# Substitutions in a minibinder against a cupin domain

The target is a cupin type-2 domain-containing protein, and the sequence used here may represent one domain of it.

Target sequence: MSLTIHRNGDRPTRSAPEKWFTGQVWMTPIIETPAPAALRTLSVTFTPGARTAWHTHPLGQTLYVTAGQGLVALEGEAPQVIRPGDTVYIAPGIRHWHGAGPDTSMTHIAMQEERDGESTDWEEHVSDADYGRQPA

The starting design is a 94-residue minibinder: VRRVNLEGFAMILNGDTVWFELEHDGYTYYVKVDAEYNQALGLIADSDGNAEFFDLDIDPEEYVEAVDEAESPEELRELAMALVKKLEELKRRR

Predicted structure:
């Protein structure tokens, strides 16, 4: 098939796994490209205070914020505020987290590539202390 | 920042942004209205972890102003219910 269109509303939105997320998070698939490409994309919506666990991506991750106000933080650094229209790139192997700020929800597109069947290496949940660090 | 937390209803007003969550008739409604970015978005979630997104056809600035002017939690809940009813109608049409 040379063209695929998934219409708005045709892809199911599901709650994200509690194992890898704190708070309420919703995931909506965008596309998983067929081999030999390995692009994995989804839209992720975080309620206030919700966030990912600490994680890395073997081939990096790109975020594009579509709504709300979010936070992204590298290990050992203060969170940075991200807003609609912002693009975030996290390099391969860099330990980080992202989510909504405390005062509104956030939605972003997440884009990462699989290598050897893996796109994300999940680690521990982000503590309230790390989450609450004053943003840069 | 102004926060309201009642049984089945939570709302946050922060500058140009209103976020709320409201339980109604077995669903949870999540709404974000942002006057700065001219966005009004809703999510209807069921108890099984399924959800659906809707664009709300409202004026975000007018809604945020109405929330800012409300004087009681009951008034805030009524403002939230108004959007919940719009989301119910959108879901019926889909």
């Amino acid at each position: 098939m040379s063209l695929t269109i998934h219409r708005n509303g045709d892809r199911p939105t599901r709650s994200a796994p509690e194992k890898w997320f704190t708070g309420q998070v919703w995931m909506t698939p965008i596309i998983e490209t067929p081999a030999p490409a390995a692009l994995r994309t989804l839209s992720v919506t975080f309620t206030p205070g919700a966030r990912t666990a600490w994680h890395t991506h073997p081939l990096g991750q790109t975020l594009y914020v579509t709504a709300g106000q979010g936070l992204v933080a590298l290990e050992g650094e203060a969170p940075q505020v991200i807003r609609p229209g912002d693009t975030v790139y996290i390099a391969p192997g860099i330990r980080h987290w992202h989510g909504a700020g405390p005062d509104t929800s956030m939605t972003h597109i997440a884009m990462q590539e699989e290598r050897d069947g893996e796109s994300t290496d999940w680690e521990e949940h982000v503590s309230d202390a790390d989450y609450g660090r004053q943003p840069a | 920042v102004r926060r309201v937390n009642l049984e089945g209803f939570a709302m946050i007003l922060n500058g140009d942004t209103v976020w709320f969550e409201l339980e109604h008739d077995g669903y949870t409604y999540y709404v974000k209205v942002d006057a700065e970015y001219n966005q009004a978005l809703g999510l209807i979630a069921d108890s099984d972890g399924n959800a659906e997104f809707f664009d709300l056809d409202i004026d975000p600035e007018e809604y945020v102003e109405a929330v800012d002017e409300a004087e009681s939690p009951e008034e805030l809940r009524e403002l939230a219910m108004a959007l919940v009813k719009k989301l119910e109608e959108l879901k019926r049409r889909r």

The site combines target strand residues, including W26, T45, T66 and A67, with loop residues such as T13 to S15, T47, P48, G68, P84 and P102 to S105. All structures and outcomes described here are computed predictions of the interface, not measurements. Each candidate is made from, and compared with, the best design so far, called the template.

## R3M

Carrying R3M, the binder is predicted to attach to the target far less firmly. In the binder's first strand, R3 forms a salt bridge with target D103 and a hydrogen bond to the backbone of target P102. Methionine keeps much of the length but offers neither a charge nor a side-chain hydrogen-bond donor, and the candidate cannot be placed reliably on the target.

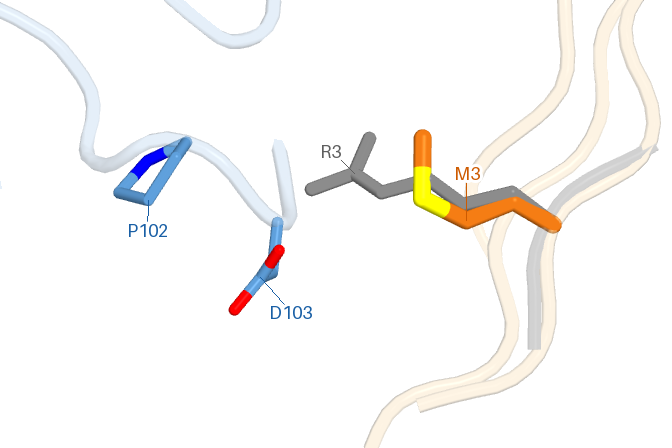
R3M laid onto the template's pose, with the old side chain in gray, the new one in orange, and target P102 and D103 in blue. Only one of the repeated predictions is pictured each time, with dashes for its possible hydrogen bonds; the text goes by what most predictions agree on, which may be fewer bonds.

## R3Q

Introduce R3Q and the result is a steep decline in predicted binding. Glutamine can donate hydrogen bonds, yet again no dependable binding arrangement emerges. The failure of both neutral replacements suggests that arginine's charge or reach matters beside target D103. The starting design remains the template.

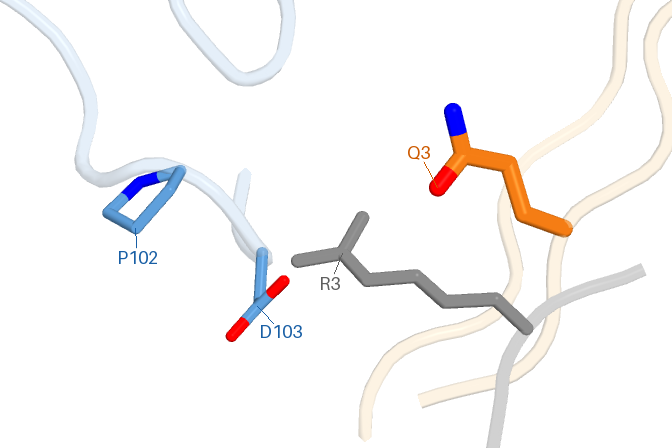
R3Q beside target P102 and D103.

## A51G

The A51G variant shows improved binding in the prediction. Binder A51, in the sixth strand, makes a backbone-to-backbone hydrogen bond with target T13 and rests against T13 and W26. Glycine gives up the packing but keeps the bond. Its flexibility may ease the backbone pairing, although the contacts alone do not explain the gain. A51G is carried forward.

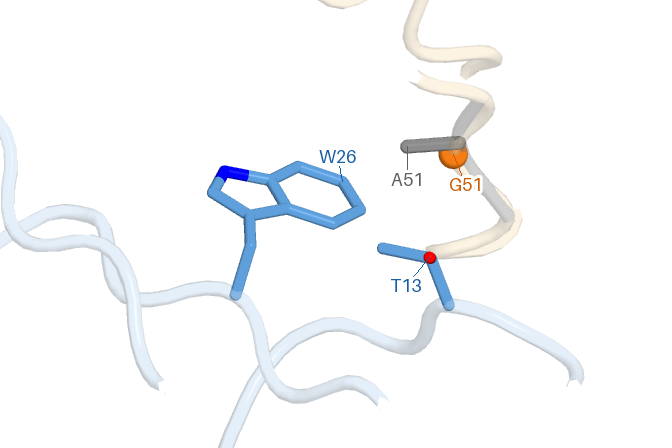
A51G with target T13 and W26.

## R94L

Versus the template, the R94L variant is predicted to be much the weaker binder. R94, in the binder's terminal loop, only grazes target G9, and leucine makes no lasting contact. Elsewhere, a backbone hydrogen bond between binder D48 and target R14 disappears. These small changes do not readily account for so large an effect. R94 stays.

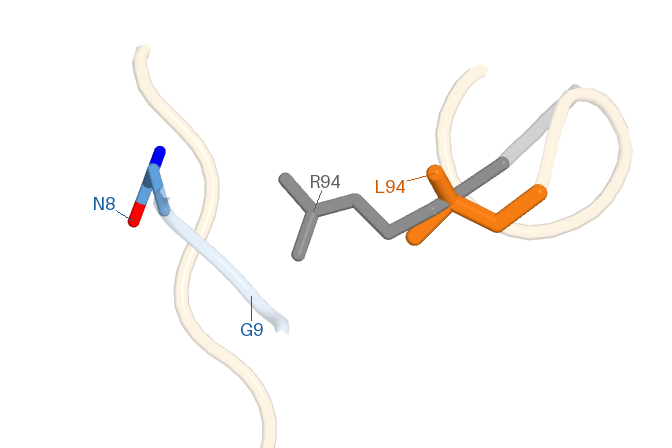
R94L near target N8 and G9.

## G51Q

For G51Q, the direction of predicted binding is sharply downward. The template's glycine pairs with the backbone of target T13, whereas the candidate finds no convincing fit. A long polar side chain may be hard to accommodate where the two backbones approach so closely, and glycine is retained.

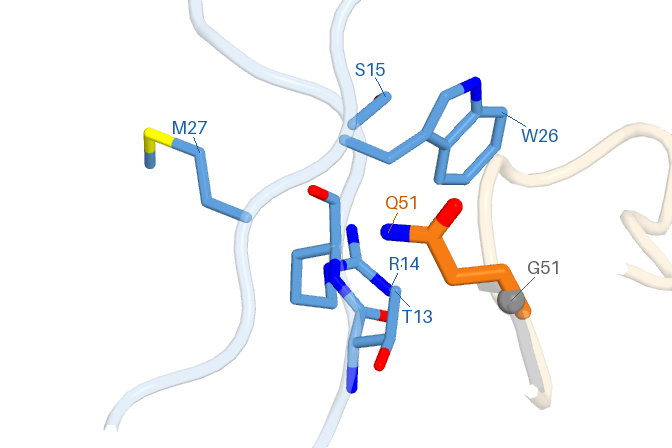
G51Q laid onto the template's pose, among target T13, R14, S15, W26 and M27.

## E7P + F53H

Carrying E7P + F53H, the binder is expected to attach more firmly. Binder position 7 lies in a loop and has no persistent target contact with either residue. In the sixth strand, F53 lies against target T13 and T45, while histidine keeps only the T13 contact. The more polar ring may suit these threonines, or proline may stiffen its loop, but the two effects cannot be separated. Both substitutions enter the template.

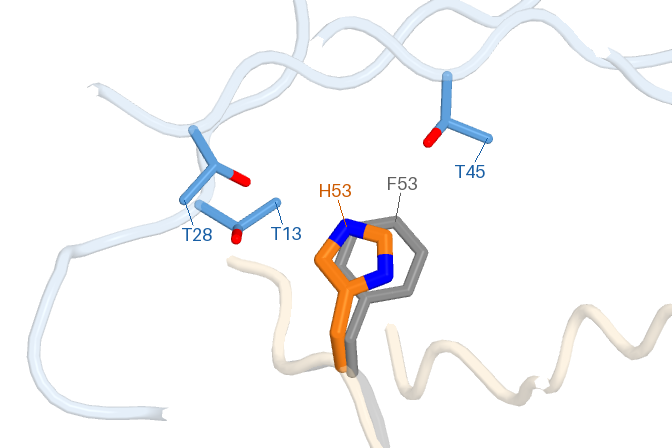
F53H with target T13, T28 and T45.

## Y37L + H53T

Introduce Y37L + H53T and predicted binding falls markedly. In the template, the loop residue Y37 leans on target P84, and H53 on target T13. The candidate has no reliable bound position. Aromatic rings often stack well against proline, and both replacements shorten the side chain, so either could be responsible. Neither is kept.

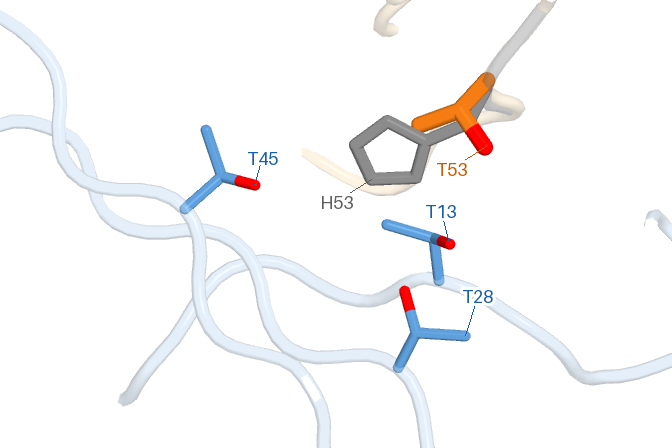
H53T laid onto the template's pose, near target T13, T28 and T45.

## K32Y

The K32Y variant shows stronger predicted binding. K32, in the binder's fourth strand, lies across target A67 and G68. Tyrosine preserves both contacts and adds a hydrogen bond to the G68 backbone. Such small target residues leave the main chain accessible, which plausibly suits a flat ring tipped with a hydroxyl. K32Y joins the template.

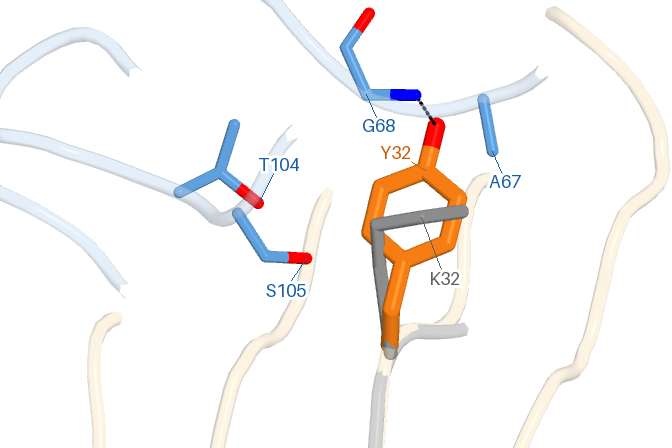
K32Y with target A67, G68, T104 and S105.

## G51A

Versus the template, the G51A variant is predicted to be about as good a binder. Restoring alanine recovers the packing against target T13 and W26 and preserves the backbone bond to T13. Glycine's earlier advantage does not recur, so it may depend on the surrounding sequence. The template keeps G51.

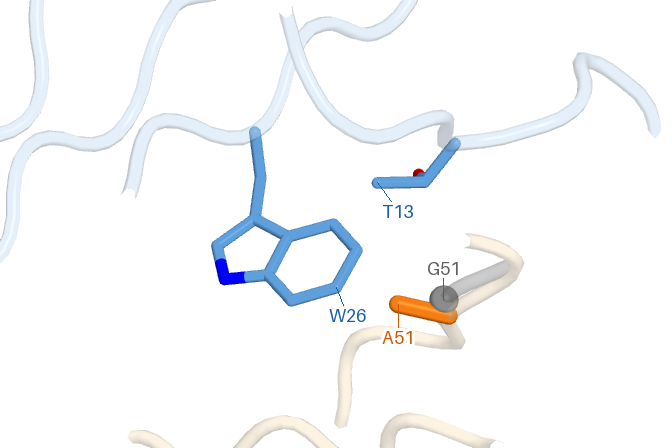
G51A beside target T13 and W26.

## L43F

With L43F, predicted binding moves downward. L43, in the binder's fifth strand, sits against target W26, and phenylalanine touches both W26 and T13. Extra contact need not mean a better fit: the larger, more rigid side chain may sit less comfortably beside the tryptophan. Leucine stays.

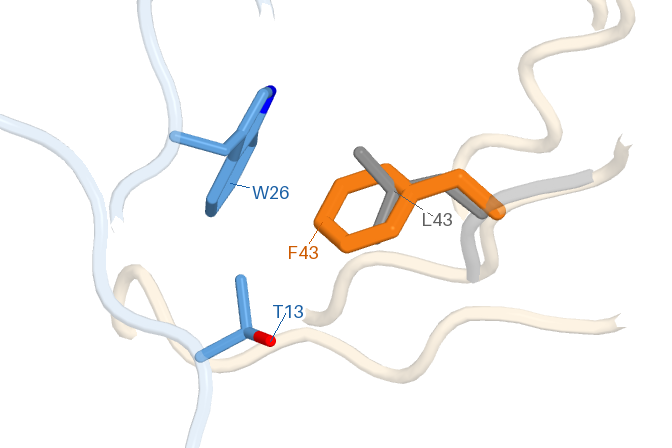
L43F with target T13 and W26.

## Y32M

Carrying Y32M, the binder is expected to attach with about equal firmness. Methionine still meets target A67 but loses the packing and hydrogen bond at G68. Meanwhile, binder D48 gains a backbone hydrogen bond with target R14, which may compensate. The tyrosine's bond appears dispensable, but with no gain on offer, Y32 remains.

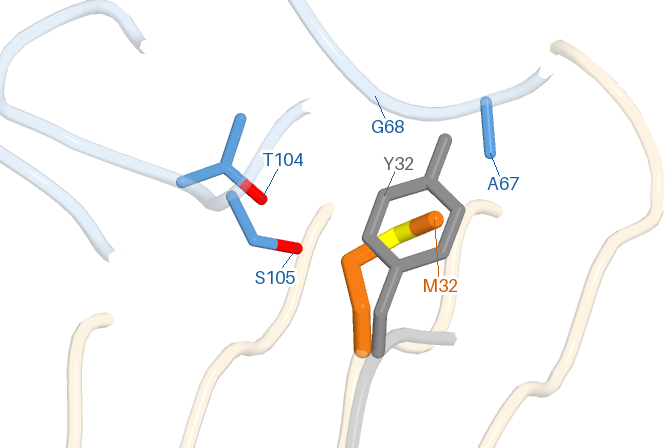
Y32M near target A67, G68, T104 and S105.

## Y29F

Introduce Y29F and there is essentially no shift in predicted binding. Position 29, in the binder's fourth strand, makes no sustained target contact with or without its hydroxyl. The backbone bond between binder D48 and target R14 appears here too, without evident benefit. The template is unchanged.

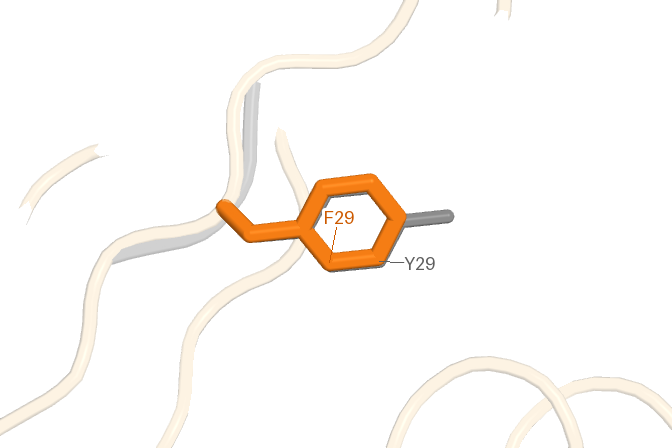
Y29F, with no target residue close enough to be drawn.

## G51I

The G51I variant shows reduced binding in the prediction. Isoleucine presses against target T13, R14 and W26, but its backbone no longer bonds to T13. Although binder H53 gains a hydrogen bond to T13, binder Y30 loses contact with target T47, and binder Y32 loses its packing against target A67 and its bond to G68. The branched side chain seems to displace the binder, and it is not adopted.

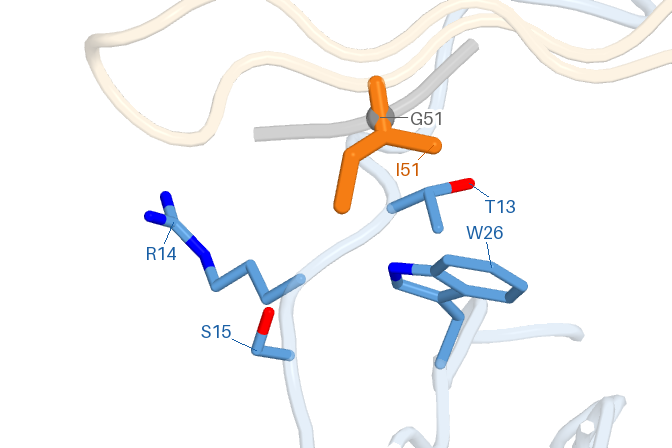
G51I among target T13, R14, S15 and W26.

## Q39W + A45F

Versus the template, Q39W + A45F is predicted to give a far weaker binder. Both positions lie in the binder's fifth strand: Q39 hydrogen-bonds to the backbone of target T66 and touches A67, while A45 meets target W26. With two large rings in their place, no trustworthy complex is obtained. Crowding at either position, or loss of the glutamine's bond, could be the cause. The pair is discarded.

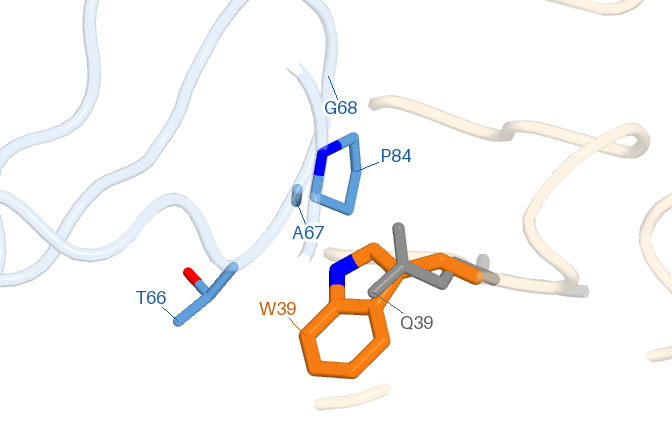
Q39W with target T66, A67, G68 and P84.

## W19F + H53R

For W19F + H53R, predicted binding stays about level. In the binder's third strand, phenylalanine preserves the tryptophan's contacts with target T47, P48 and S105. Arginine exchanges histidine's packing against target T13 for hydrogen bonds to T28, T45 and the backbones of W26 and S43. However, binder Y32 loses its contact with target A67 and its bond to G68. Gains and losses may cancel, and neither substitution is carried forward.

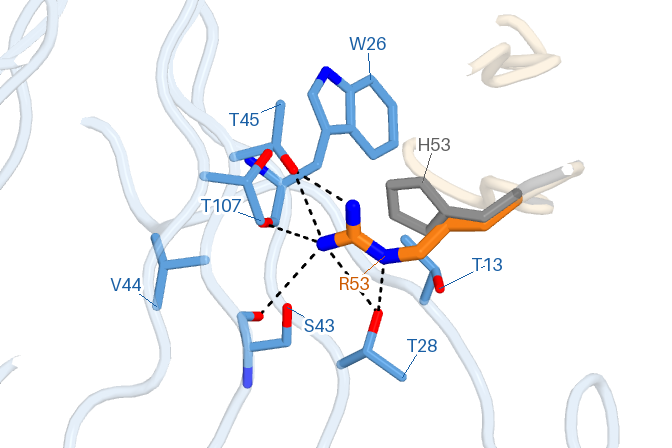
H53R with target residues including T13, W26, T28, S43 and T45.

## Y32L + A45G

Carrying Y32L + A45G, the binder is predicted to hold on about as firmly as before. Leucine keeps the contact with target A67 but gives up G68, and glycine at binder position 45 only brushes target W26. The contacts do not show why these losses are tolerated. The template stands.

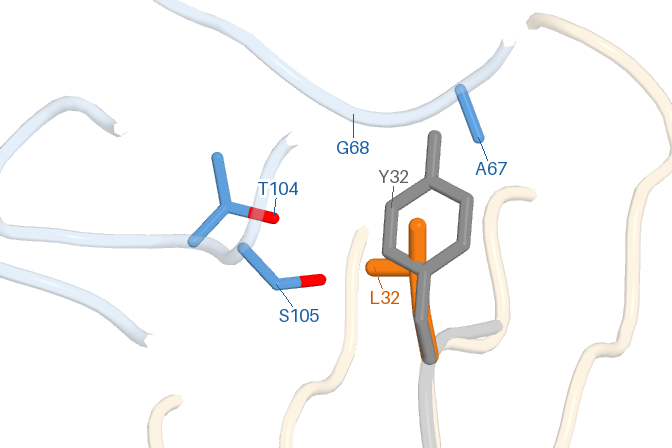
Y32L beside target A67, G68, T104 and S105.

## Q39Y + L43G

Introduce Q39Y + L43G and the result is a large drop in predicted binding. Tyrosine still touches target A67 but bonds to the backbone of G68 instead of T66, while glycine loses leucine's contact with target W26. Binder Y32 forfeits its own bond to G68, and binder Y30 leaves target T47, although binder H53 gains a hydrogen bond to target T13. Uncovering W26 is a plausible cost, but neither substitution is tested alone. Both are set aside.

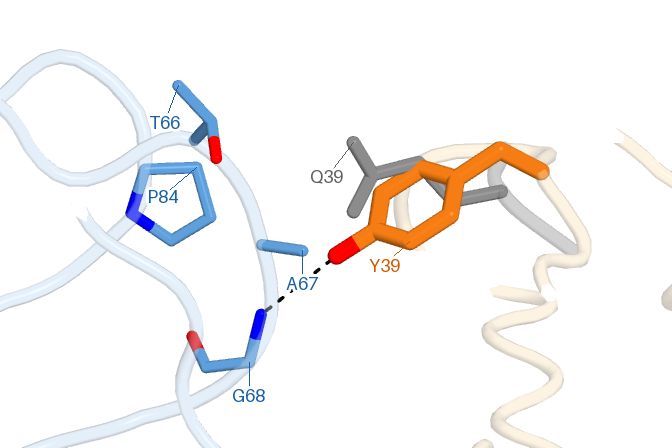
Q39Y near target T66, A67, G68 and P84.

## E7P + K32Y + A51G + F53H

The best design overall carries these four substitutions. It is predicted to bind far better than the starting design, and its interface is modelled with confidence.

Final sequence: VRRVNLPGFAMILNGDTVWFELEHDGYTYYVYVDAEYNQALGLIADSDGNGEHFDLDIDPEEYVEAVDEAESPEELRELAMALVKKLEELKRRR

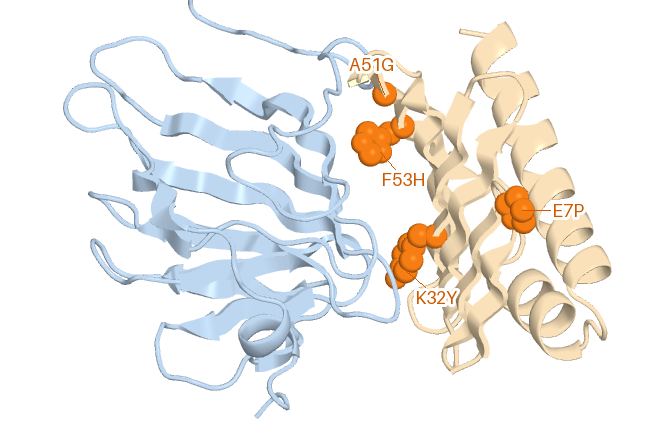
The whole final complex, with the target in pale blue, the binder in pale orange, and side chains that differ from the start as orange spheres.

## What the target wants from a binder

The predictions favor arginine at binder position 3, facing target P102 and D103, with binder V1, I12 and N14 also gathered around D103. They favor backbone pairing of binder positions 49 and 51 with target S15 and T13, and a very small residue at 51: glycine or, in the final sequence, alanine.

Target W26 is covered by binder Y30, L43 and A45, with leucine preferred to phenylalanine at 43. Binder Y37 against target P84 and Q39 against target T66 are sensible to preserve, though the evidence comes only from paired substitutions.

At binder position 32, tyrosine is favored over lysine, and methionine does about as well, as does leucine alongside A45G. This suggests that an uncharged side chain against target A67 matters more than a particular hydrogen bond. Binder position 19 meets target T47 and P48 with an aromatic ring, and position 53 accommodates histidine or, alongside W19F, arginine.

The predictions disfavor methionine or glutamine at binder position 3, large side chains at 51, bulky rings at 39 and 45 together, and, for unclear reasons, leucine at 94. Added contacts alone do not ensure stronger predicted binding, particularly when existing ones are lost in exchange.